Engineer: The target is a bacterial DUF2442 domain-containing protein. Its site is mostly loops, mixing hydrophobic and charged side chains, and the binder is an 82-residue minibinder.

Target sequence: MNPRVKDVKPNQDYTITLTFDNNEVKIFDMKPYLNKGIFEELNDINLFNTVKPFLGSIQWKNGQDLCPDTLYLDSKSLTKVSS

Starting binder: NHLSAEQRRRAAEAAEDALALLERRIGEAPTQVLIYVYRTVRELAERIERGSYQAYMDLYQIIRELAEAFPEEAEPFSRFLQ

Co-folded model of the target and the binder:
Amino acid sequence: MNPRVKDVKPNQDYTITLTFDNNEVKIFDMKPYLNKGIFEELNDINLFNTVKPFLGSIQWKNGQDLCPDTLYLDSKSLTKVSS
Amino acid sequence: NHLSAEQRRRAAEAAEDALALLERRIGEAPTQVLIYVYRTVRELAERIERGSYQAYMDLYQIIRELAEAFPEEAEPFSRFLQ
């Protein structure tokens, strides 16, 4: 089972900062989804900002969600220097 | 790592309760996540029956997440999560 989302922060540029339960931090770009069916509503930044963790993934207020594996595999890792 | 007969029975009960919950929620409003979790619980239950310790730990995590997402339906999971 891939790492699961434990925290999510929406960004003003329609990307999402995801924290996974293995402490990886990744950025997911929602812009390619914003012209696709149920995700079109998320062009409203107020709705986009409603995203919360849900069952190892994320969900918006109106019920849009994504597969957990999509979030982990397609997000881009942030590289940090270890202390 | 191996599973006791008691662990297998408790996991089977929790998995059945989770599948029933998920079937009701999918029937109301199917979403990608609900369908994903439903399939995952079924696959984990089969692996647990074959003695997979990792599948048991994965099911434990999913049951915790279900209890958090649907706290009004969490009572059946309390013995499994203790």

Analyst: All structures and outcomes here come from prediction rather than measurement. Initially, binder helix 2 lies against target D65 and C67 through D69, helix 3 meets target M1, R4 and D21, and both reach target F54 and L55.

Engineer: Take A to R at position 29 with V to T at position 41. Is predicted binding stronger or weaker?

Analyst: Stronger, so this becomes the working design. Alanine has no steady contact, whereas arginine hydrogen-bonds to the backbone of target N62 and rests against G63. Its reach plausibly helps, though position 41, without a lasting contact either way, could contribute indirectly.

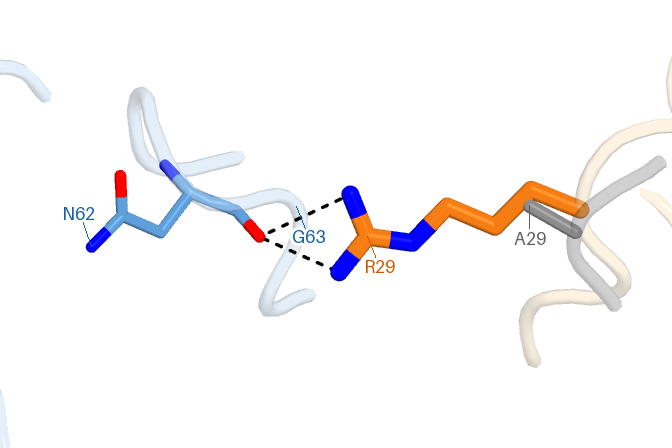
A to R at position 29 near target N62 and G63, with the old side chain gray, the new orange and target residues blue. Dashes in these pictures mark polar contacts in a single prediction; the text follows the consensus of the predictions, so the two can differ.

Engineer: How do V to L at position 33 and A to E at position 69 affect the bound state?

Analyst: It is predicted to be destabilised. Leucine reaches target P68, but binder positions 32 and 33 lose their backbone hydrogen bonds to target D65, perhaps displaced by its bulk. Glutamate keeps alanine's contacts, putting charge against hydrophobic target F54 and L55.

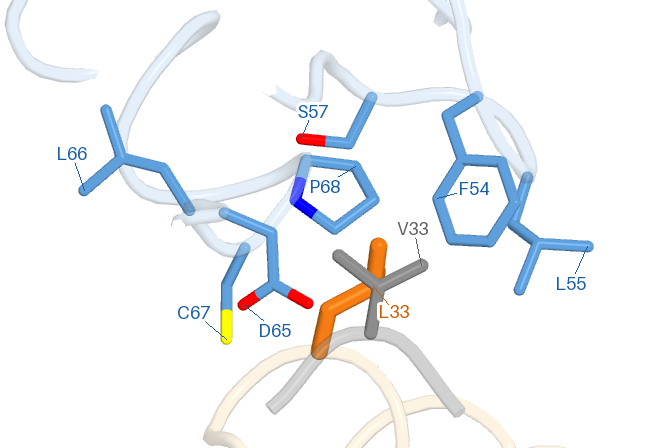
V to L at position 33, with target F54, L55, D65 and P68.

Engineer: Is V to L at position 37 with S to D at position 52 better, worse or the same?

Analyst: Better in the prediction, and both carry forward. Leucine, like valine, touches target L55, while position 52 stays out of contact. Binder D58 gains a hydrogen bond to target M1's backbone, but some packing elsewhere disappears, so the contacts offer no clear explanation.

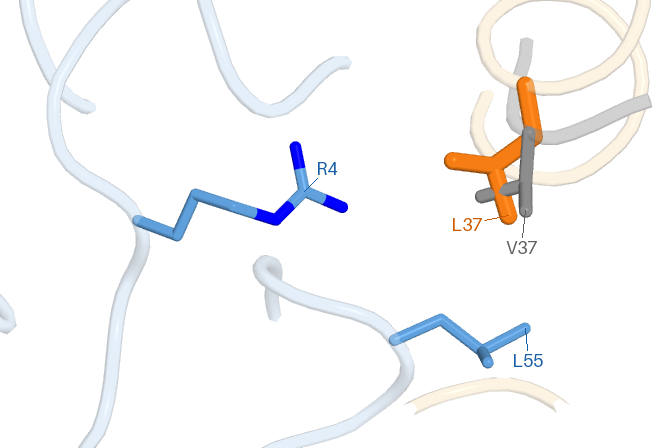
V to L at position 37, with target R4 and L55.

Engineer: How would D to A at position 58 and E to W at position 65 change engagement?

Analyst: They are expected to weaken it greatly. The mutations remove acids that hydrogen-bond to target M1 and form a salt bridge with target R4. The variant cannot be placed reliably, leaving its new contacts unknown.

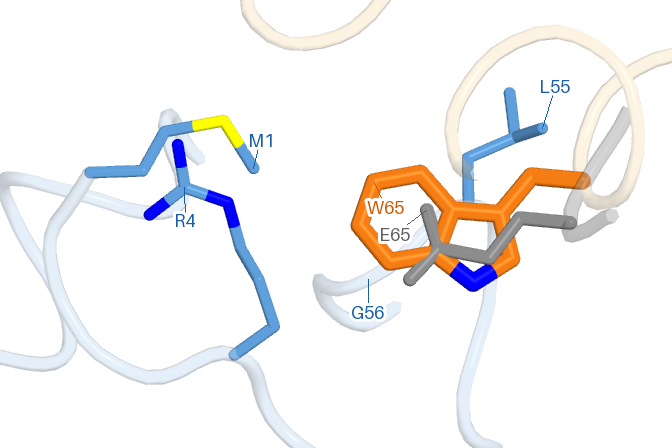
E to W at position 65, with target R4 and L55.

Engineer: Stronger or weaker for Y to N at position 36 with D to R at position 58?

Analyst: Far weaker, as modelled. Tyrosine covers target C67, P68 and D69; asparagine touches P68 and hydrogen-bonds to D69. Arginine trades the hydrogen bond to target M1 for a salt bridge with D21. These gains apparently cannot offset losing the ring and the binder's backbone bonds to target D65.

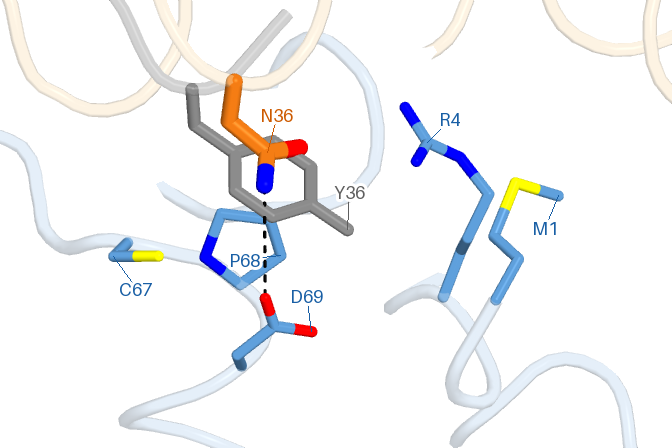
Y to N at position 36, with target C67, P68 and D69.

Engineer: What happens to the bound state with V to L at position 33 and D to L at position 58?

Analyst: It is strongly destabilised in the model. Binder L33 again reaches target P68 while the backbone bonds to target D65 vanish, suggesting valine fits better. Binder L58 still touches target M1, but its side chain cannot hydrogen-bond.

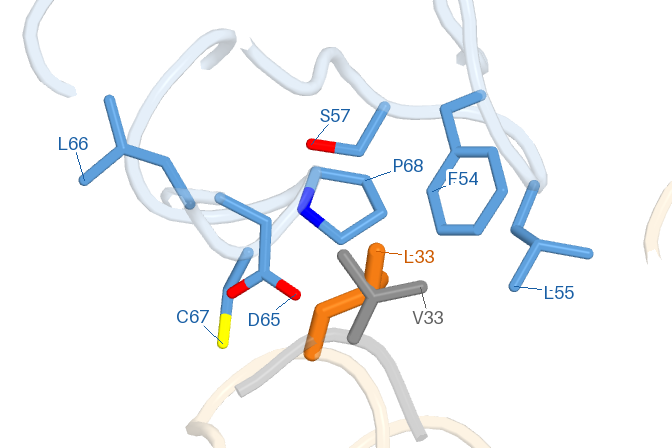
V to L at position 33, with target S57, D65 and P68.

Engineer: How does Q to I at position 32 with Y to F at position 36 compare with the working design?

Analyst: Predicted binding is about the same, so neither is kept. Isoleucine swaps a hydrogen bond to target C67 for packing and retains the backbone bond to target D65. Phenylalanine covers the same residues as tyrosine, suggesting the ring matters more than the hydroxyl.

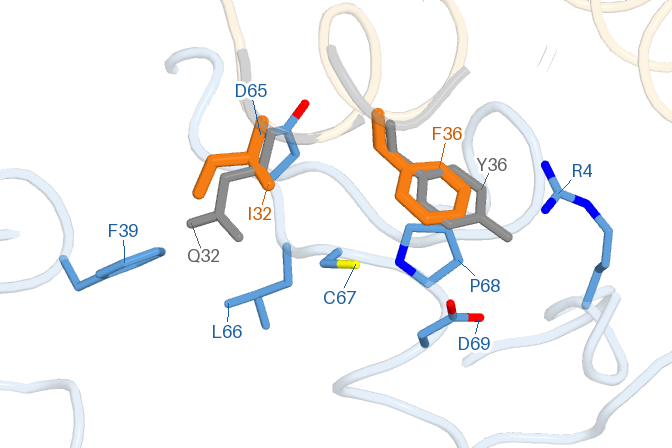
Y to F at position 36 and Q to I at position 32, with target D65 through D69.

Engineer: What do R to M at position 29 and E to Q at position 65 do to engagement?

Analyst: They sharply weaken predicted engagement, leaving no dependable pose. Neutral glutamine cannot reproduce the salt bridge to target R4, nor methionine the hydrogen bond to target N62. Either loss could matter.

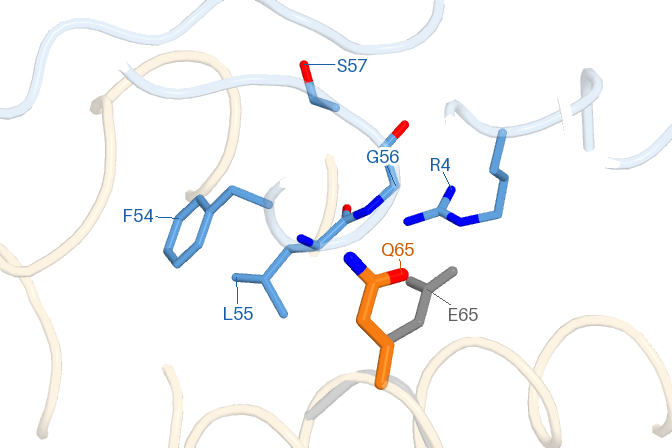
E to Q at position 65, overlaid on the earlier design's pose, with target R4 and L55.

Engineer: Is binding stronger or weaker with L to F at position 34 and Y to A at position 36?

Analyst: Weaker, by prediction. Leucine only grazes target L55, while phenylalanine lies against both F54 and L55. Alanine, however, retains only target P68 of tyrosine's contacts, and that loss may outweigh the gain.

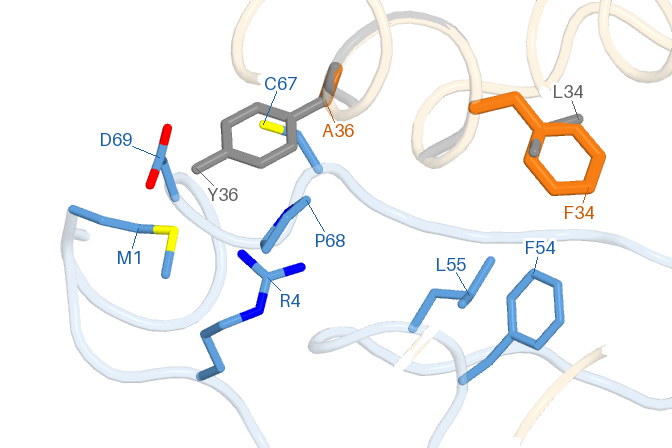
Y to A at position 36 and L to F at position 34, with target F54, L55 and P68.

Engineer: How does the bound state respond to D to E at position 58 and E to I at position 65?

Analyst: The model has it greatly destabilised, with no trustworthy placement. The acid that meets target M1 is lengthened, and the one pairing with target R4 turns hydrophobic. Losing that charge pair is a plausible cause, but it is not isolated.

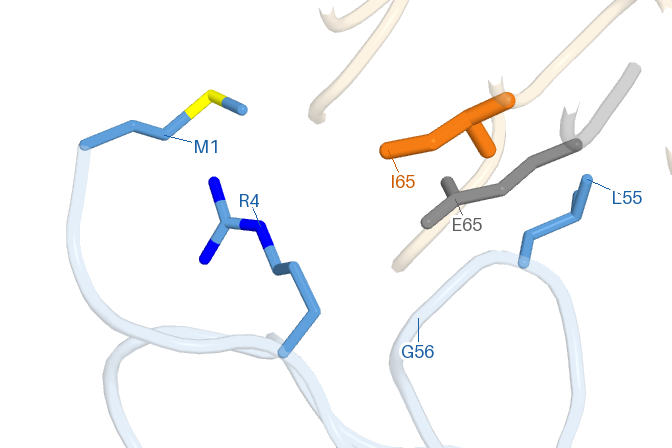
E to I at position 65, with target R4 and L55.

Engineer: Better, worse or the same for Q to R at position 32 with L to W at position 66?

Analyst: Better, as computed, and both join the working design. Arginine gives up glutamine's hydrogen bond to target C67 but lies along target F39, L66 and C67, keeping the backbone bond to D65. Tryptophan settles against target L55, which leucine hardly reaches, and binder F70 gains contact with target F54. Both larger side chains may fill spare room.

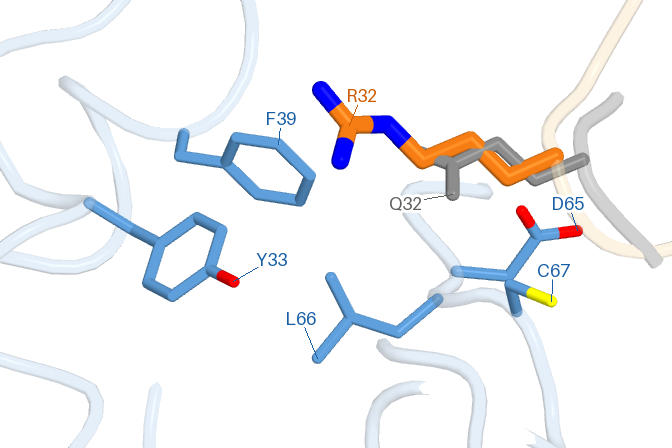
Q to R at position 32, with target F39, L66 and C67.

Engineer: How would L to M at position 37 and E to S at position 65 alter engagement?

Analyst: Modelled engagement falls steeply. Methionine preserves contact with target L55, but serine offers target R4 a hydrogen bond instead of a salt bridge. Binder Q61 also loses target R4 and D21, suggesting this polar cluster loosens.

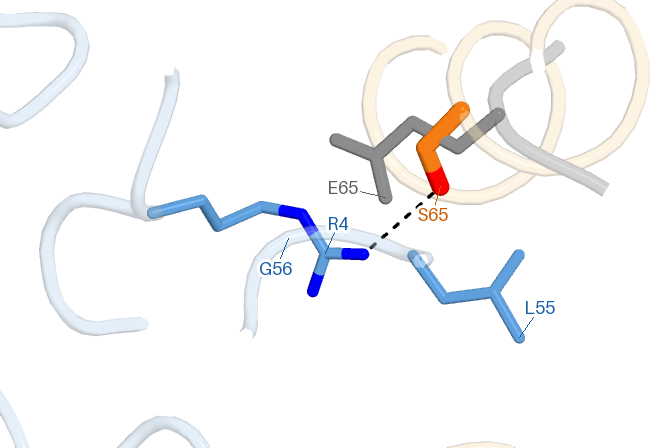
E to S at position 65, with target R4, L55 and G56.

Engineer: Which word fits Y to R at position 36 with Q to Y at position 61, stronger or weaker?

Analyst: Much weaker in the prediction, and no credible pose emerges. A flexible cation replaces the ring over target P68, and a bulky ring replaces the amide bonded to target D21. Either could spoil the fit.

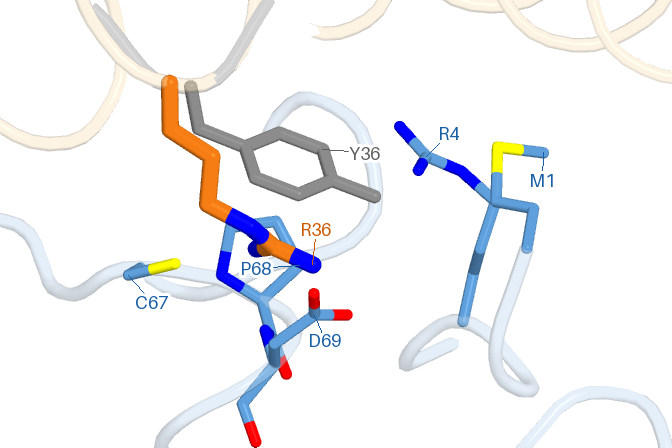
Y to R at position 36, overlaid on the earlier design's pose, with target C67, P68 and D69.

Engineer: What is the impact on the bound state of E to D at position 65 and F to V at position 70?

Analyst: A large predicted destabilisation. The shorter acid still pairs with target R4, but valine loses phenylalanine's contacts with target F54 and L55. Lost hydrophobic cover, shorter reach or both may be responsible.

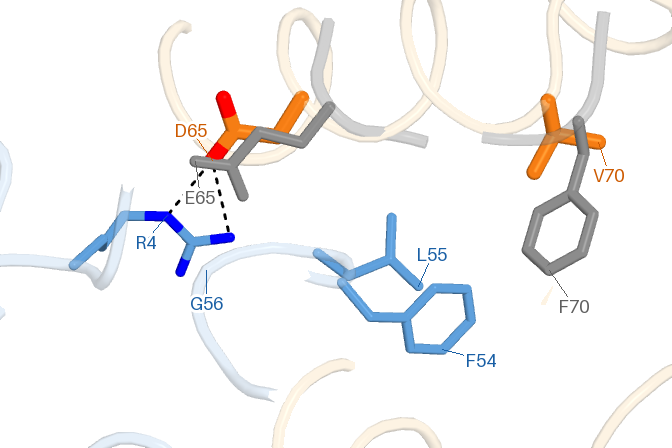
E to D at position 65 and F to V at position 70, with target R4, F54 and L55.

Engineer: Is Y to E at position 36 with W to F at position 66 better, worse or the same?

Analyst: Far worse, as modelled. Phenylalanine still meets target L55, but glutamate replaces tyrosine's packing with a negative charge beside target D69, where repulsion is likely. Binder E65 also sits near acidic target D21, and binder R32 loses target F39 and L66.

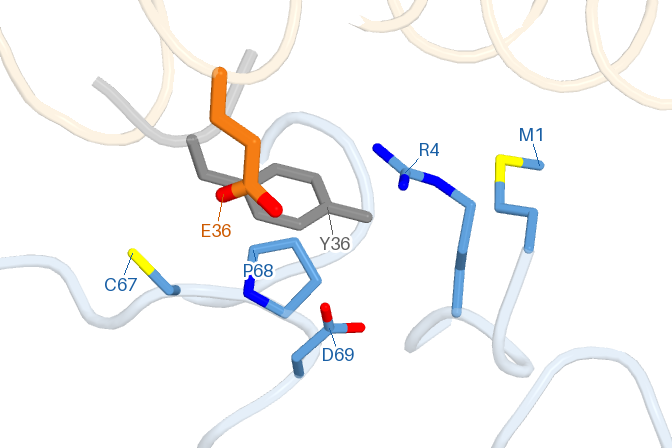
Y to E at position 36, with target C67, P68 and D69.

Engineer: How does engagement change with D to Y at position 58 and E to D at position 65?

Analyst: It is predicted to weaken severely. Packing against target M1 and the salt bridge to target R4 persist, yet binder Q61 loses target R4 and D21. Keeping the charge pair seems insufficient to hold the surrounding geometry.

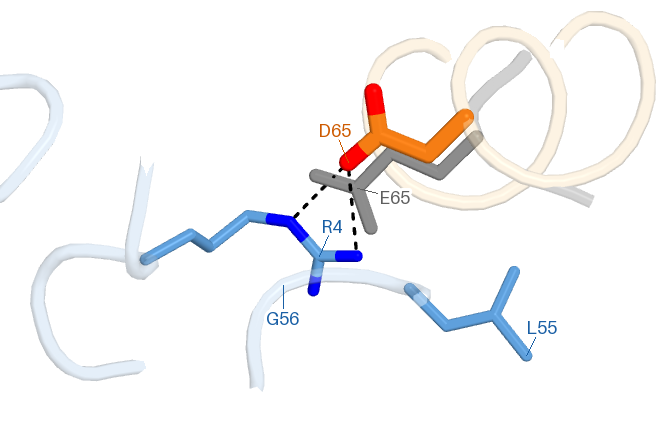
E to D at position 65, with target R4, L55 and G56.

Engineer: Which design is best overall?

Analyst: The working design carrying R29, R32, L37, T41, D52 and W66. It has a confidently modelled interface and is predicted to bind far better than the start.

Its sequence: NHLSAEQRRRAAEAAEDALALLERRIGERPTRVLIYLYRTTRELAERIERGDYQAYMDLYQIIREWAEAFPEEAEPFSRFLQ

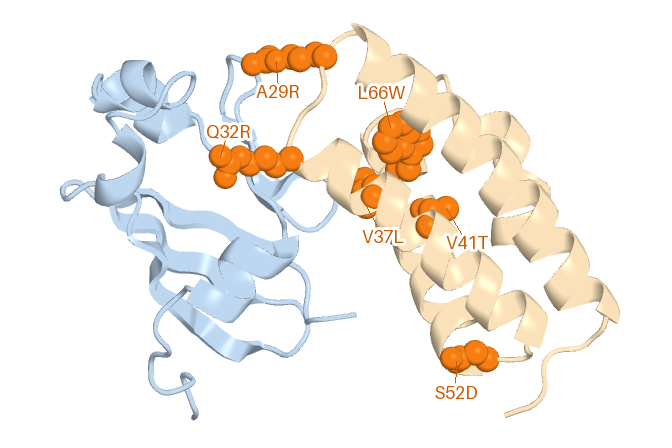
The final complex, with the target pale blue, the binder pale orange and side chains that differ from the start as orange spheres.

Engineer: What does this target want from a binder?

Analyst: The mutations come in pairs, so individual preferences are inferred. The predictions favor binder T31 and the backbone of positions 32 and 33 bonding to target D65, with compact valine at 33. They favor long arginines at 29 and 32, an aromatic ring at 36 over target P68, and hydrophobic binder L37, W66 and F70 around target F54 and L55. At the polar patch, they favor binder D58 against target M1, binder Q61 bonding to target D21, and binder E65 pairing with target R4.

They disfavor leucine at 33, small or charged side chains at 36, and replacing binder D58 or E65, even with the other acid.